# Mutating a nanobody against a bacterial DUF86 domain-containing protein

Target, a bacterial DUF86 domain-containing protein: MSKEAYNKIISKLQKLDEYIKYLKEVQKINKNQFVEDYHFFGLAERYLQLSIEILLDVGKLLIVIKGLKRPEENQEIFSALCDEKIISEKLADNLMGIANFRNILVHDYEKIDREIVYEKLRDNLEDFENFRKEIVGYVNKHI

Starting nanobody (both chains are numbered sequentially): EVQLVESGGGVVQPGGSLRLSCVASRIDLSIYVIAWYRQTPGNQRDWLATISTRGRAIYADSVKGRFTVSRDNAKNTVYLQMNSLRPEDTALYYCRDSFRNYWGQGTLVTVSS

Predicted complex (target, then binder):
């Protein structure tokens, strides 16, 4: 892996850390308050989307670096990383689900309600942290 | 209310085959990523396979080559084809909708002579 590619990946993961920090602050809000105030679910929705886009961008970079066939769908980026043993099977399963959420958010947002956003904020933030950990572990061993 | 219902479980001898179904009501499964899990008593649910909206699947090493996930969007159904079954495949099998993180009730598979 080139130094430039390594630095790009690390820079994106540092930005992910910033977004996770913001999401953790919103995660402290109780469900009723969250669903009643667009400031909370709007911020969560935006930073979830931005975080998922970082995951996809890092995945795309690694696919290019590894010379792999480009997947037809974003959710298949994580299955490709799993096949290459870059990320664990459990993480890949969870991230395919998160990529599915992002696709619906962008293309079918009428199917997204405030409770779905709250569930993703509550349940999937750890997956972003695990992605960072597993990617850093991978790129440090393959520099 | 959204429901996932697993079916097709039963008793089968070692080396046999079963086809499990996951049928959804009130949602269009064609836009959702679906996964299969299984659970033995006293243990955590084990991930088996996940299928993308376009039908690309990933498998746990323990079932790769023996199990196949497919989807039939016209029937709003996801399938798990299980071949070359072993006694250690005895478990309660679940499908999961990753979008809502919703689970079905499960269908029991027993592999015994």
């Amino acid at each position: 892996m080139s130094k430039e590619a390594y630095n790009k990946i690390i820079s994106k993961l540092q930005k992910l850390d910033e977004y996770i920090k913001y999401l953790k602050e919103v995660q402290k809000i109780n469900k009723n308050q969250f669903v009643e105030d667009y400031h909370f679910f709007g911020l969560a929705e935006r930073y979830l989307q931005l975080s998922i886009e970082i995951l996809l961008d890092v995945g795309k970079l690694l696919i290019v670096i590894k010379g792999l066939k480009r997947p037809e769908e974003n959710q298949e980026i994580f299955s490709a990383l799993c096949d290459e043993k870059i990320i664990s099977e459990k993480l890949a399963d969870n991230l395919m689900g998160i990529a599915n959420f992002r696709n619906i958010l962008v293309h079918d947002y009428e199917k997204i309600d405030r409770e779905i956003v709250y569930e993703k904020l509550r349940d999937n933030l750890e997956d972003f942290e695990n992605f960072r950990k597993e990617i850093v572990g991978y790129v440090n061993k393959h520099i | 209310e959204v429901q996932l219902v697993e079916s097709g479980g039963g008793v089968v001898q070692p080396g046999g085959s079963l086809r499990l179904s996951c049928v959804a009501s009130r949602i269009d499964l064609s836009i959702y990523v679906i996964a299969w899990y299984r659970q033995t008593p006293g243990n955590q649910r084990d991930w088996l396979a996940t299928i993308s909206t376009r039908g690309r699947a990933i498998y746990a090493d323990s079932v790769k080559g023996r199990f196949t996930v497919s989807r039939d969007n016209a029937k709003n159904t996801v399938y798990l084809q299980m071949n070359s079954l072993r006694p250690e495949d005895t478990a309660l099998y679940y499908c999961r909708d990753s979008f809502r993180n919703y689970w079905g009730q499960g269908t029991l598979v027993t592999v015994s002579s």

All structures and outcomes below were computed from a model, and none has been checked by experiment.

## Design 1: V33N

Val33, in the binder's CDR1, packed against target Asn100 and hydrogen-bonded to it through the backbone. With asparagine in its place, predicted binding was much weaker than for the starting design, which was retained. The model found no reliable binding arrangement. The backbone bond needs no particular side chain, so the loss probably came from replacing a compact nonpolar group with a polar amide.

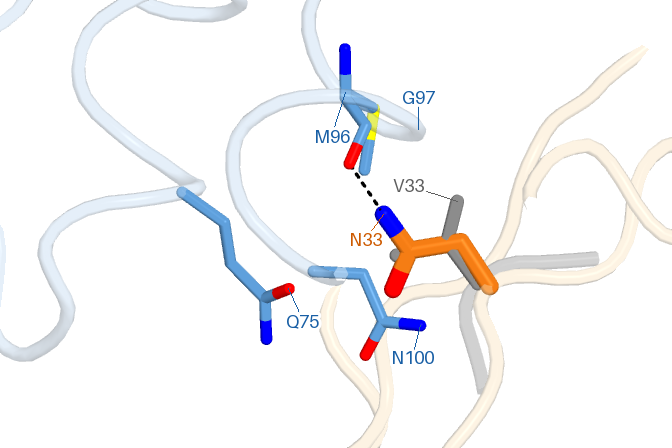
V33N near target Gln75, Met96, Gly97 and Asn100, with the old side chain in gray, the new one in orange and target residues in blue. Dashes in these pictures mark polar contacts in a single prediction; only those that persist from model to model count as bonds in the text.

## Design 2: S30G, V33T and R54Y

In CDR1, Ser30 had no stable target contact and Val33 lay against target Asn100, while Arg54 of CDR2 rested on target Glu73. The triple mutant was a far poorer predicted binder and was dropped. It could not be placed with confidence. A hydroxyl at position 33 may have been unwelcome, but the mutations cannot be judged separately.

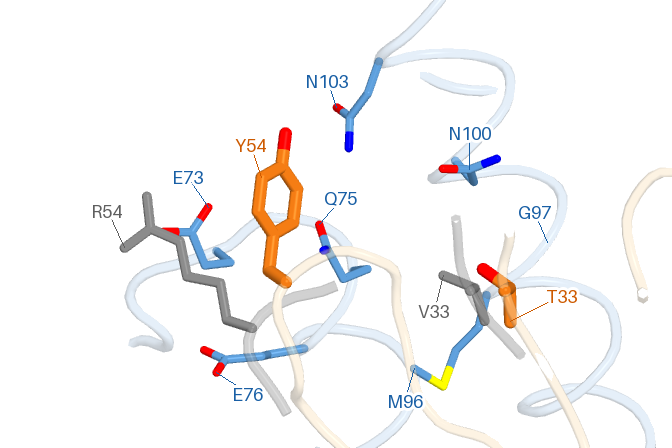
V33T and R54Y, with target residues including Glu73, Gln75, Met96 and Asn100.

## Design 3: T53S

Thr53 of CDR2 only grazed target Gln75 and Asn100. Predicted affinity was lower with serine, so threonine stayed. No dependable pose emerged, and such light contacts do not explain why. Serine keeps the hydroxyl but lacks the methyl group, which may have helped to hold the loop in shape.

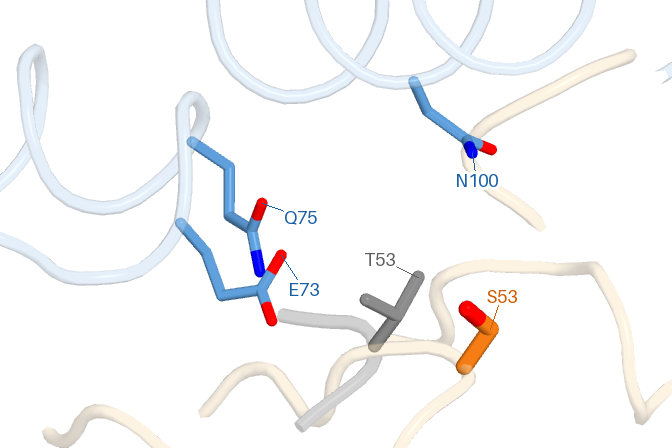
T53S beside target Glu73, Gln75 and Asn100.

## Design 4: R54L

Arg54 of CDR2 packed against Glu73, in a target loop. Leucine left computed binding about the same, and the starting design remained the best design so far.

Leu54 also packed on Glu73, suggesting that a positive charge was not essential here. Elsewhere, binder Ile58 reached target Ala92, but binder Arg56 lost its salt bridge to target Glu72, and binder Lys64 approached the similarly charged target Lys85.

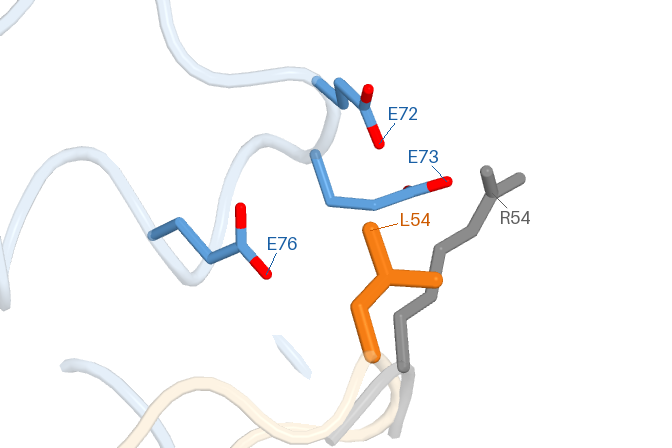
R54L beside target Glu72, Glu73 and Glu76.

## Design 5: R54G, A57T and F99M

In CDR2, Arg54 lay on target Glu73 and Ala57 made no lasting contact. Phe99 of CDR3 covered a hydrophobic patch formed by target Phe101, Ile104, Ile112 and Ile116, and its backbone hydrogen-bonded to target Lys120. Together, the mutations were predicted to boost binding, and all three were carried forward.

Gly54 formed a backbone hydrogen bond to Glu73, Thr57 still had no steady partner, and Met99 packed on Phe101 and Ile104. Binder Arg96 lost its salt bridge to target Asp93, but framework Trp47 hydrogen-bonded to that aspartate, and binder Ile58 packed on it and on target Ala92. The nanobody may have settled more comfortably, although this comparison alone credits no single mutation.

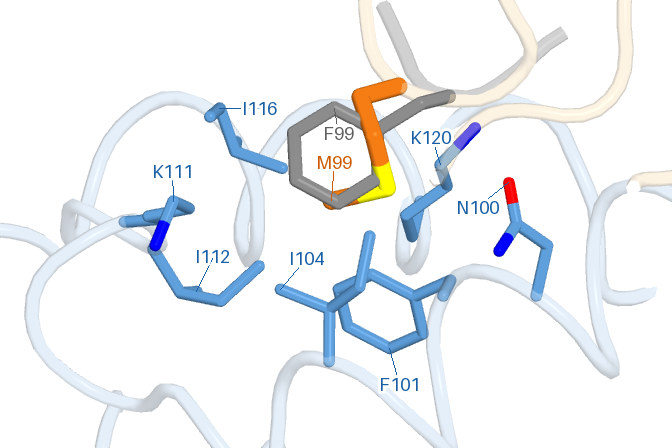
F99M among target residues including Phe101, Ile104, Ile112 and Ile116.

## Design 6: M99F

Met99 of CDR3 touched target Phe101 and Ile104. When phenylalanine was restored, computed binding went down, so methionine was kept.

The ring regained target Ile112 and Ile116, the backbone bond to target Lys120 returned, and binder Arg96 again paired with target Asp93. However, binder Ser52 lost its hydrogen bond to target Glu76, and binder Ser98 lost its packing on target Gly97 and its hydrogen bond to target Asn100. A rigid ring may have covered the patch at the expense of the fit elsewhere.

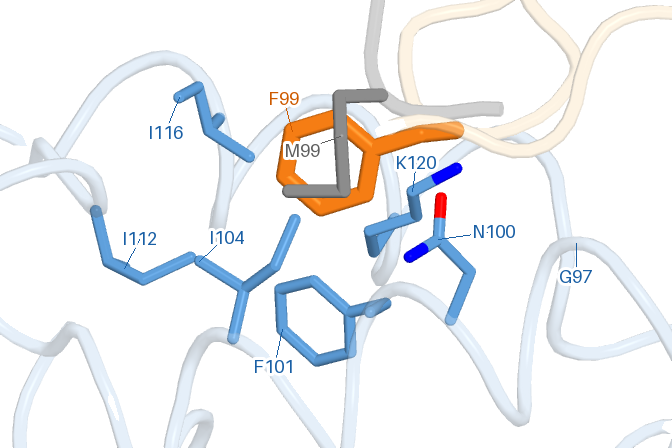
M99F with target residues including Phe101, Ile104, Ile112, Ile116 and Lys120.

## Design 7: S98K

Ser98 of CDR3 packed on target Gly97 and Asn100, hydrogen-bonding to Asn100 and, through its backbone, to target Lys120. The lysine variant was a better predicted binder and became the best design so far.

Lys98 gave up Asn100, kept the Gly97 and Lys120 contacts, and reached target Asp93, packing against it and forming a salt bridge. Binder Met99 also gained a backbone bond to Lys120. Lysine's length and charge probably suited this helix, letting it pass over the glycine to the acidic side chain beyond.

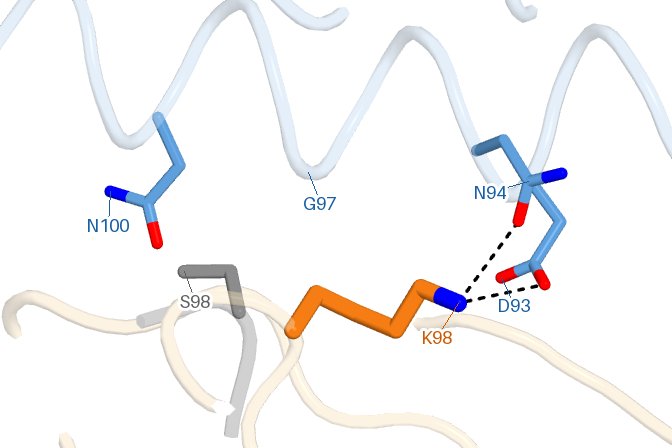
S98K beside target Asp93, Asn94, Gly97 and Asn100.

## Design 8: S52Y

Ser52 of CDR2 packed on target Gln75 and hydrogen-bonded to target Glu76. Tyrosine made predicted affinity much lower and was not adopted. The model could not settle on a pose, plausibly because an aromatic ring would not fit where serine sat close against the target helix.

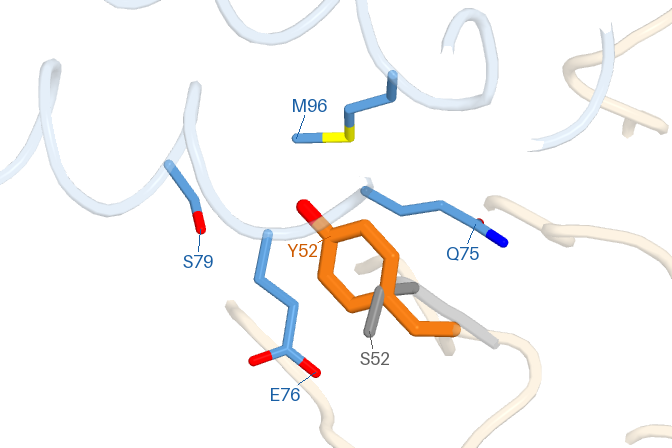
S52Y near target Gln75, Glu76, Ser79 and Met96.

## Design 9: Y32R, S52K and T53A

Tyr32 of CDR1 rested on target Ile104. In CDR2, Ser52 contacted target Gln75 and Glu76, while Thr53 now packed on Gln75 and hydrogen-bonded to both Gln75 and target Glu73. Computed binding fell sharply, and design 7 stood.

No trustworthy complex was obtained. Each mutation was a possible cause: arginine put charge beside a hydrophobic residue, lysine added bulk at position 52, and alanine removed a bonding hydroxyl.

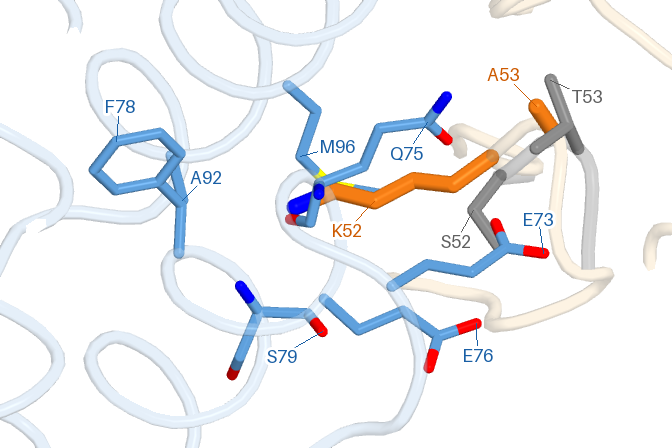
T53A and S52K laid onto the earlier design's pose, with target residues including Glu73, Gln75 and Glu76.

## Design 10: Y32H, V33I and K98H

In CDR1, Tyr32 touched target Ile104, and Val33 now packed among target Gln75, Met96 and Asn100. Lys98 of CDR3 lay over target Gly97 and paired with target Asp93. This combination was predicted to diminish binding greatly and was discarded.

Its placement was uncertain, leaving no contacts to interpret. Histidine is shorter than lysine and mostly uncharged, so it probably could not preserve the salt bridge, but either CDR1 mutation could also have contributed.

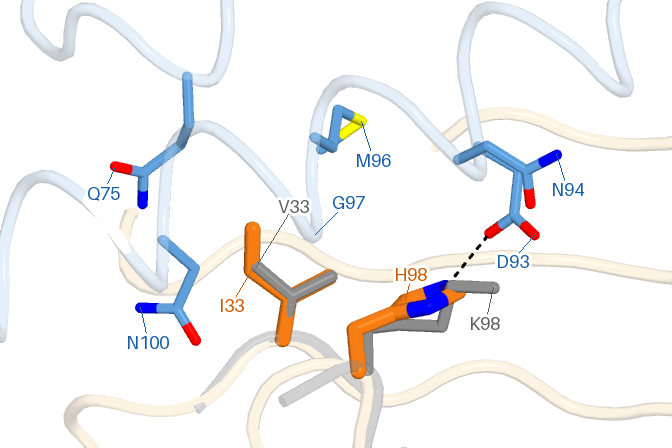
K98H and V33I, with target residues including Gln75, Asp93, Met96 and Asn100.

## Design 11: V33I

Here Val33 alone was mutated, at its CDR1 site among target Gln75, Met96 and Asn100. Predicted binding was far weaker, and valine stayed.

Ile33 touched the same residues but lacked the backbone hydrogen bond to Asn100. In CDR2, Thr50 lost target Met96, Ser52 lost its packing on Gln75, and Thr53 its backbone bond to Gln75, although Arg56 gained contacts with target Ser79 and Ala80. One extra carbon seemed enough to wedge the surfaces apart. Taken with design 1, this suggested that both size and nonpolar character mattered.

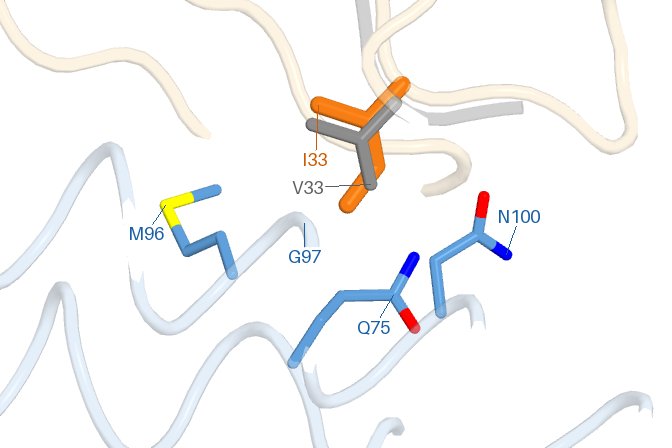
V33I among target Gln75, Met96, Gly97 and Asn100.

## Design 12: K98N

Lys98 of CDR3 packed on target Asp93 and Gly97 and formed a salt bridge with the aspartate. Asparagine gave a much poorer predicted binder, so lysine was retained.

Asn98 kept Gly97 and the backbone bond to target Lys120 but no longer reached Asp93. Binder Thr53 and Met99 also lost hydrogen bonds, while binder Arg56 gained one to target Ser79. As with the original serine, a short neutral side chain apparently could not replace the long charged one.

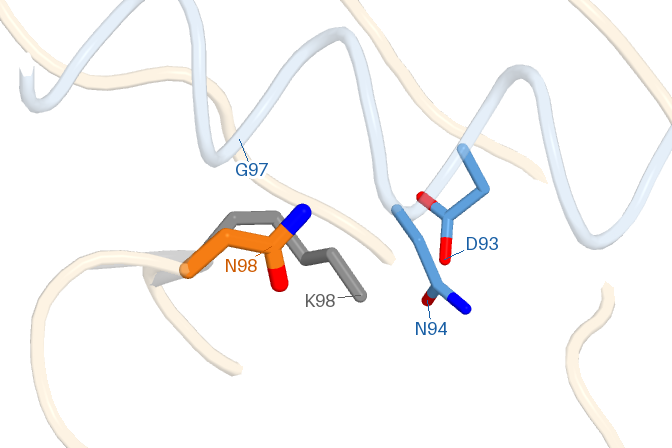
K98N beside target Asp93, Asn94 and Gly97.

## Design 13: R100H

The binder's Arg100, in CDR3, only brushed target Glu119 and Lys120. Predicted affinity was higher with histidine, making this the best design so far. His100 made just a glancing contact with target Ile116, so the contacts do not account for the gain. Removing a positive charge near Lys120 may have helped.

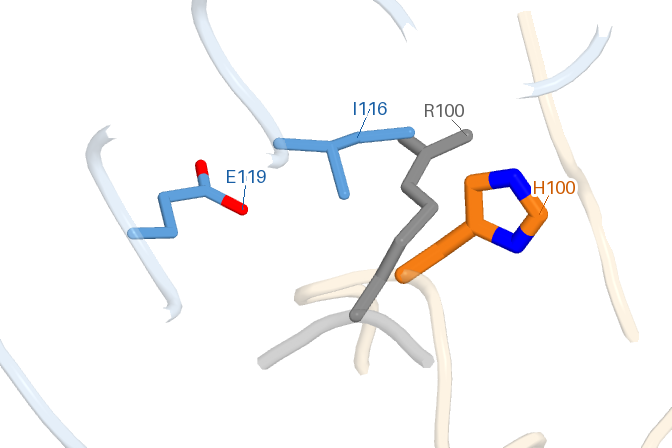
R100H near target Ile116 and Glu119.

## Design 14: R56L

Arg56 of CDR2 lay along target Glu76 and Ser79 and formed a salt bridge with target Asp83. With leucine, computed binding went down, and arginine was kept. Leu56 preserved the packing but lost the salt bridge, suggesting that this acidic helix face rewarded positive charge as well as surface contact.

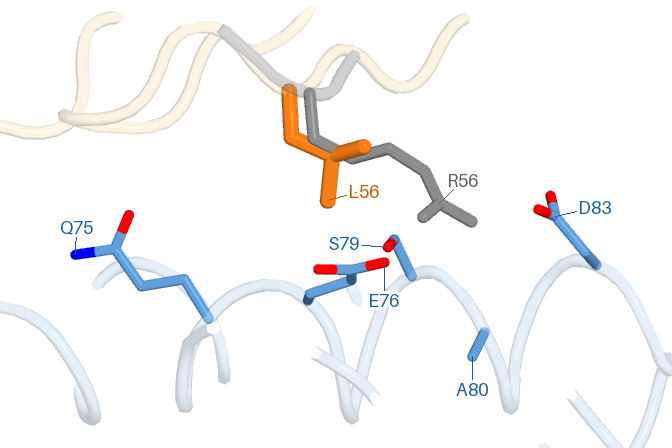
R56L with target Gln75, Glu76, Ser79, Ala80 and Asp83.

## Design 15: S52N

In the best design so far, Ser52 of CDR2 packed on target Gln75. Asparagine was predicted to diminish binding and was not carried forward.

Asn52 hydrogen-bonded to target Glu76 and touched target Met96, but neighboring binder Thr53 lost its hydrogen bond to target Glu73, along with its packing and backbone bond to Gln75. As with tyrosine, a larger side chain probably crowded this part of the loop.

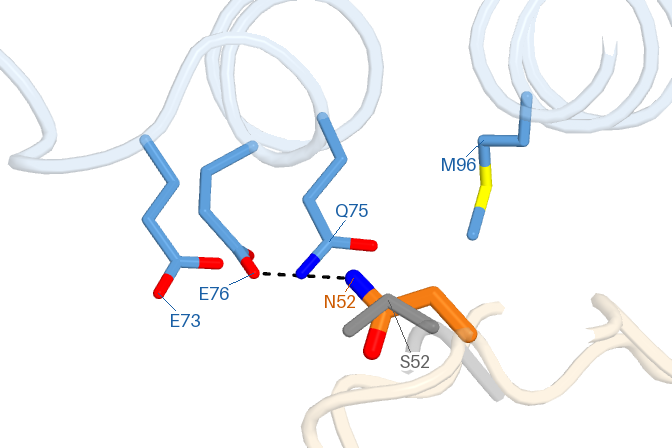
S52N among target Glu73, Gln75, Glu76 and Met96.

## Design 16: Y32H, V33L and Y59L

In CDR1, Tyr32 packed on target Ile104 and Val33 on target Gln75, Met96 and Asn100. Tyr59 of CDR2 made only marginal contact with target Glu89. Predicted binding was much weaker, and design 13 stood.

His32 left Ile104 and merely grazed Asn100, while Leu33 lost Gln75 and the backbone bond to Asn100. Leu59 remained peripheral. Binder Thr50, Thr53 and Lys98 also lost packing, though binder Ser52 gained some on target Glu76. Crowding at position 33 would agree with design 11, but its share of the loss is unknown.

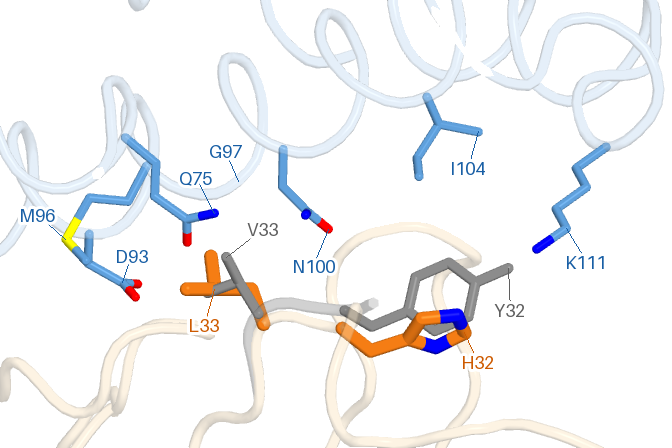
V33L and Y32H, with target residues including Gln75, Met96, Asn100 and Ile104.

## Design 17: Y32T, T50M and M99L

Tyr32 of CDR1 touched target Ile104, and Thr50 of CDR2 hydrogen-bonded to target Asp93 and packed on target Met96. Met99 of CDR3 now spanned target Asn100, Phe101, Ile104, Ile112 and Ile116. The variant's predicted affinity was far lower, and it was set aside.

The nanobody shifted on the target. Thr32 lost Ile104, Met50 kept Met96 without the hydrogen bond, and Leu99 packed only on Phe101 and Ile104, with a backbone bond to target Lys120. Framework Tyr37 replaced Trp47 as a partner of Asp93, and binder Val33 lost its backbone bond to Asn100. Any of the mutations could have prompted the shift.

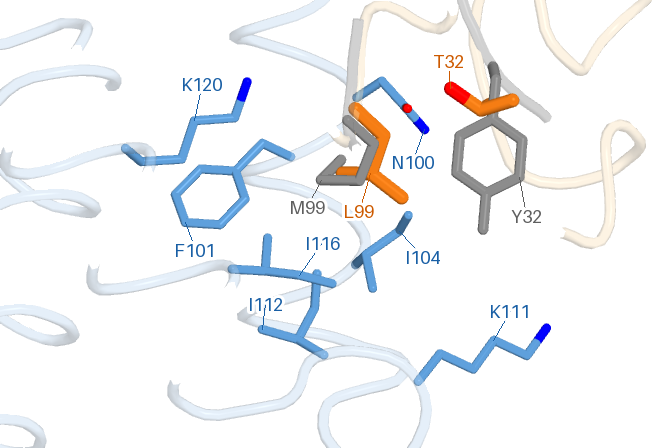
M99L and Y32T, with target residues including Asn100, Phe101, Ile104 and Ile116.

## Design 18: M99W

Met99 of CDR3 lay against target Asn100 and the hydrophobic patch beside it. Tryptophan yielded a poorer predicted binder, so methionine remained.

Trp99 packed on target Phe101, Ile104, Ile116 and Lys120 and made a backbone bond to Lys120, but lost target Asn100 and Ile112. As with phenylalanine, a rigid aromatic group seemed to suit this site less well than a flexible chain.

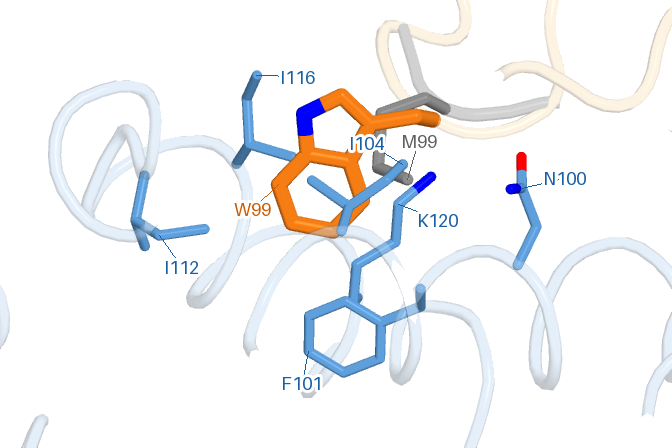
M99W with target Asn100, Phe101, Ile104, Ile112, Ile116 and Lys120.

## The best design and what the target favors

Design 13 was the best overall, carrying R54G, A57T, S98K, F99M and R100H. Its predicted binding was far stronger than that of the starting nanobody, and its interface was modelled with confidence.

Final sequence: EVQLVESGGGVVQPGGSLRLSCVASRIDLSIYVIAWYRQTPGNQRDWLATISTGGRTIYADSVKGRFTVSRDNAKNTVYLQMNSLRPEDTALYYCRDKMHNYWGQGTLVTVSS

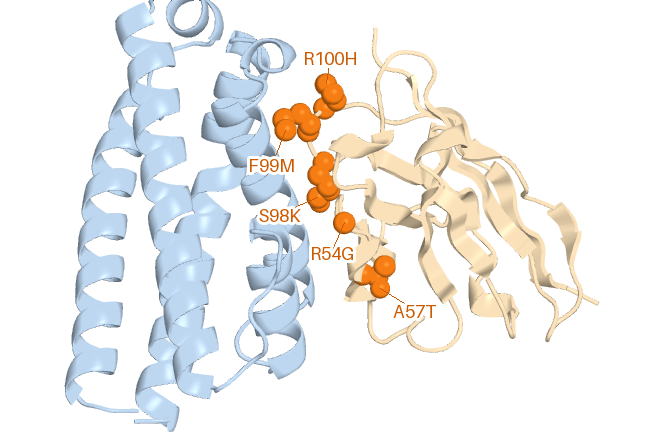
The whole final complex, with the target in pale blue, the binder in pale orange and the side chains that differ from the start as orange spheres.

The predictions favored compact binder residues near target Gln75, Met96 and Asn100: valine at position 33, serine at 52 and threonine at 53. Binder Ile31 and Val33 both made backbone hydrogen bonds to Asn100. On the target's hydrophobic patch, flexible methionine at position 99 was preferred to aromatic rings. Binder Tyr32 also packed there, although it was never mutated alone.

Long, positive side chains were favored where they reached target acids, with binder Lys98 meeting Asp93 and binder Arg56 meeting Asp83. Binder Trp47, Thr50 and Ile58 added contacts around Asp93. Arginine was dispensable at position 54, and histidine was preferred at binder position 100, for reasons that remained unclear.

The predictions argued against enlarging residues 33 or 52, making residue 33 polar, trimming residue 53 or removing the charges at 56 and 98. A new contact was no guarantee of improvement, because the mutation that made it often disturbed its neighbors.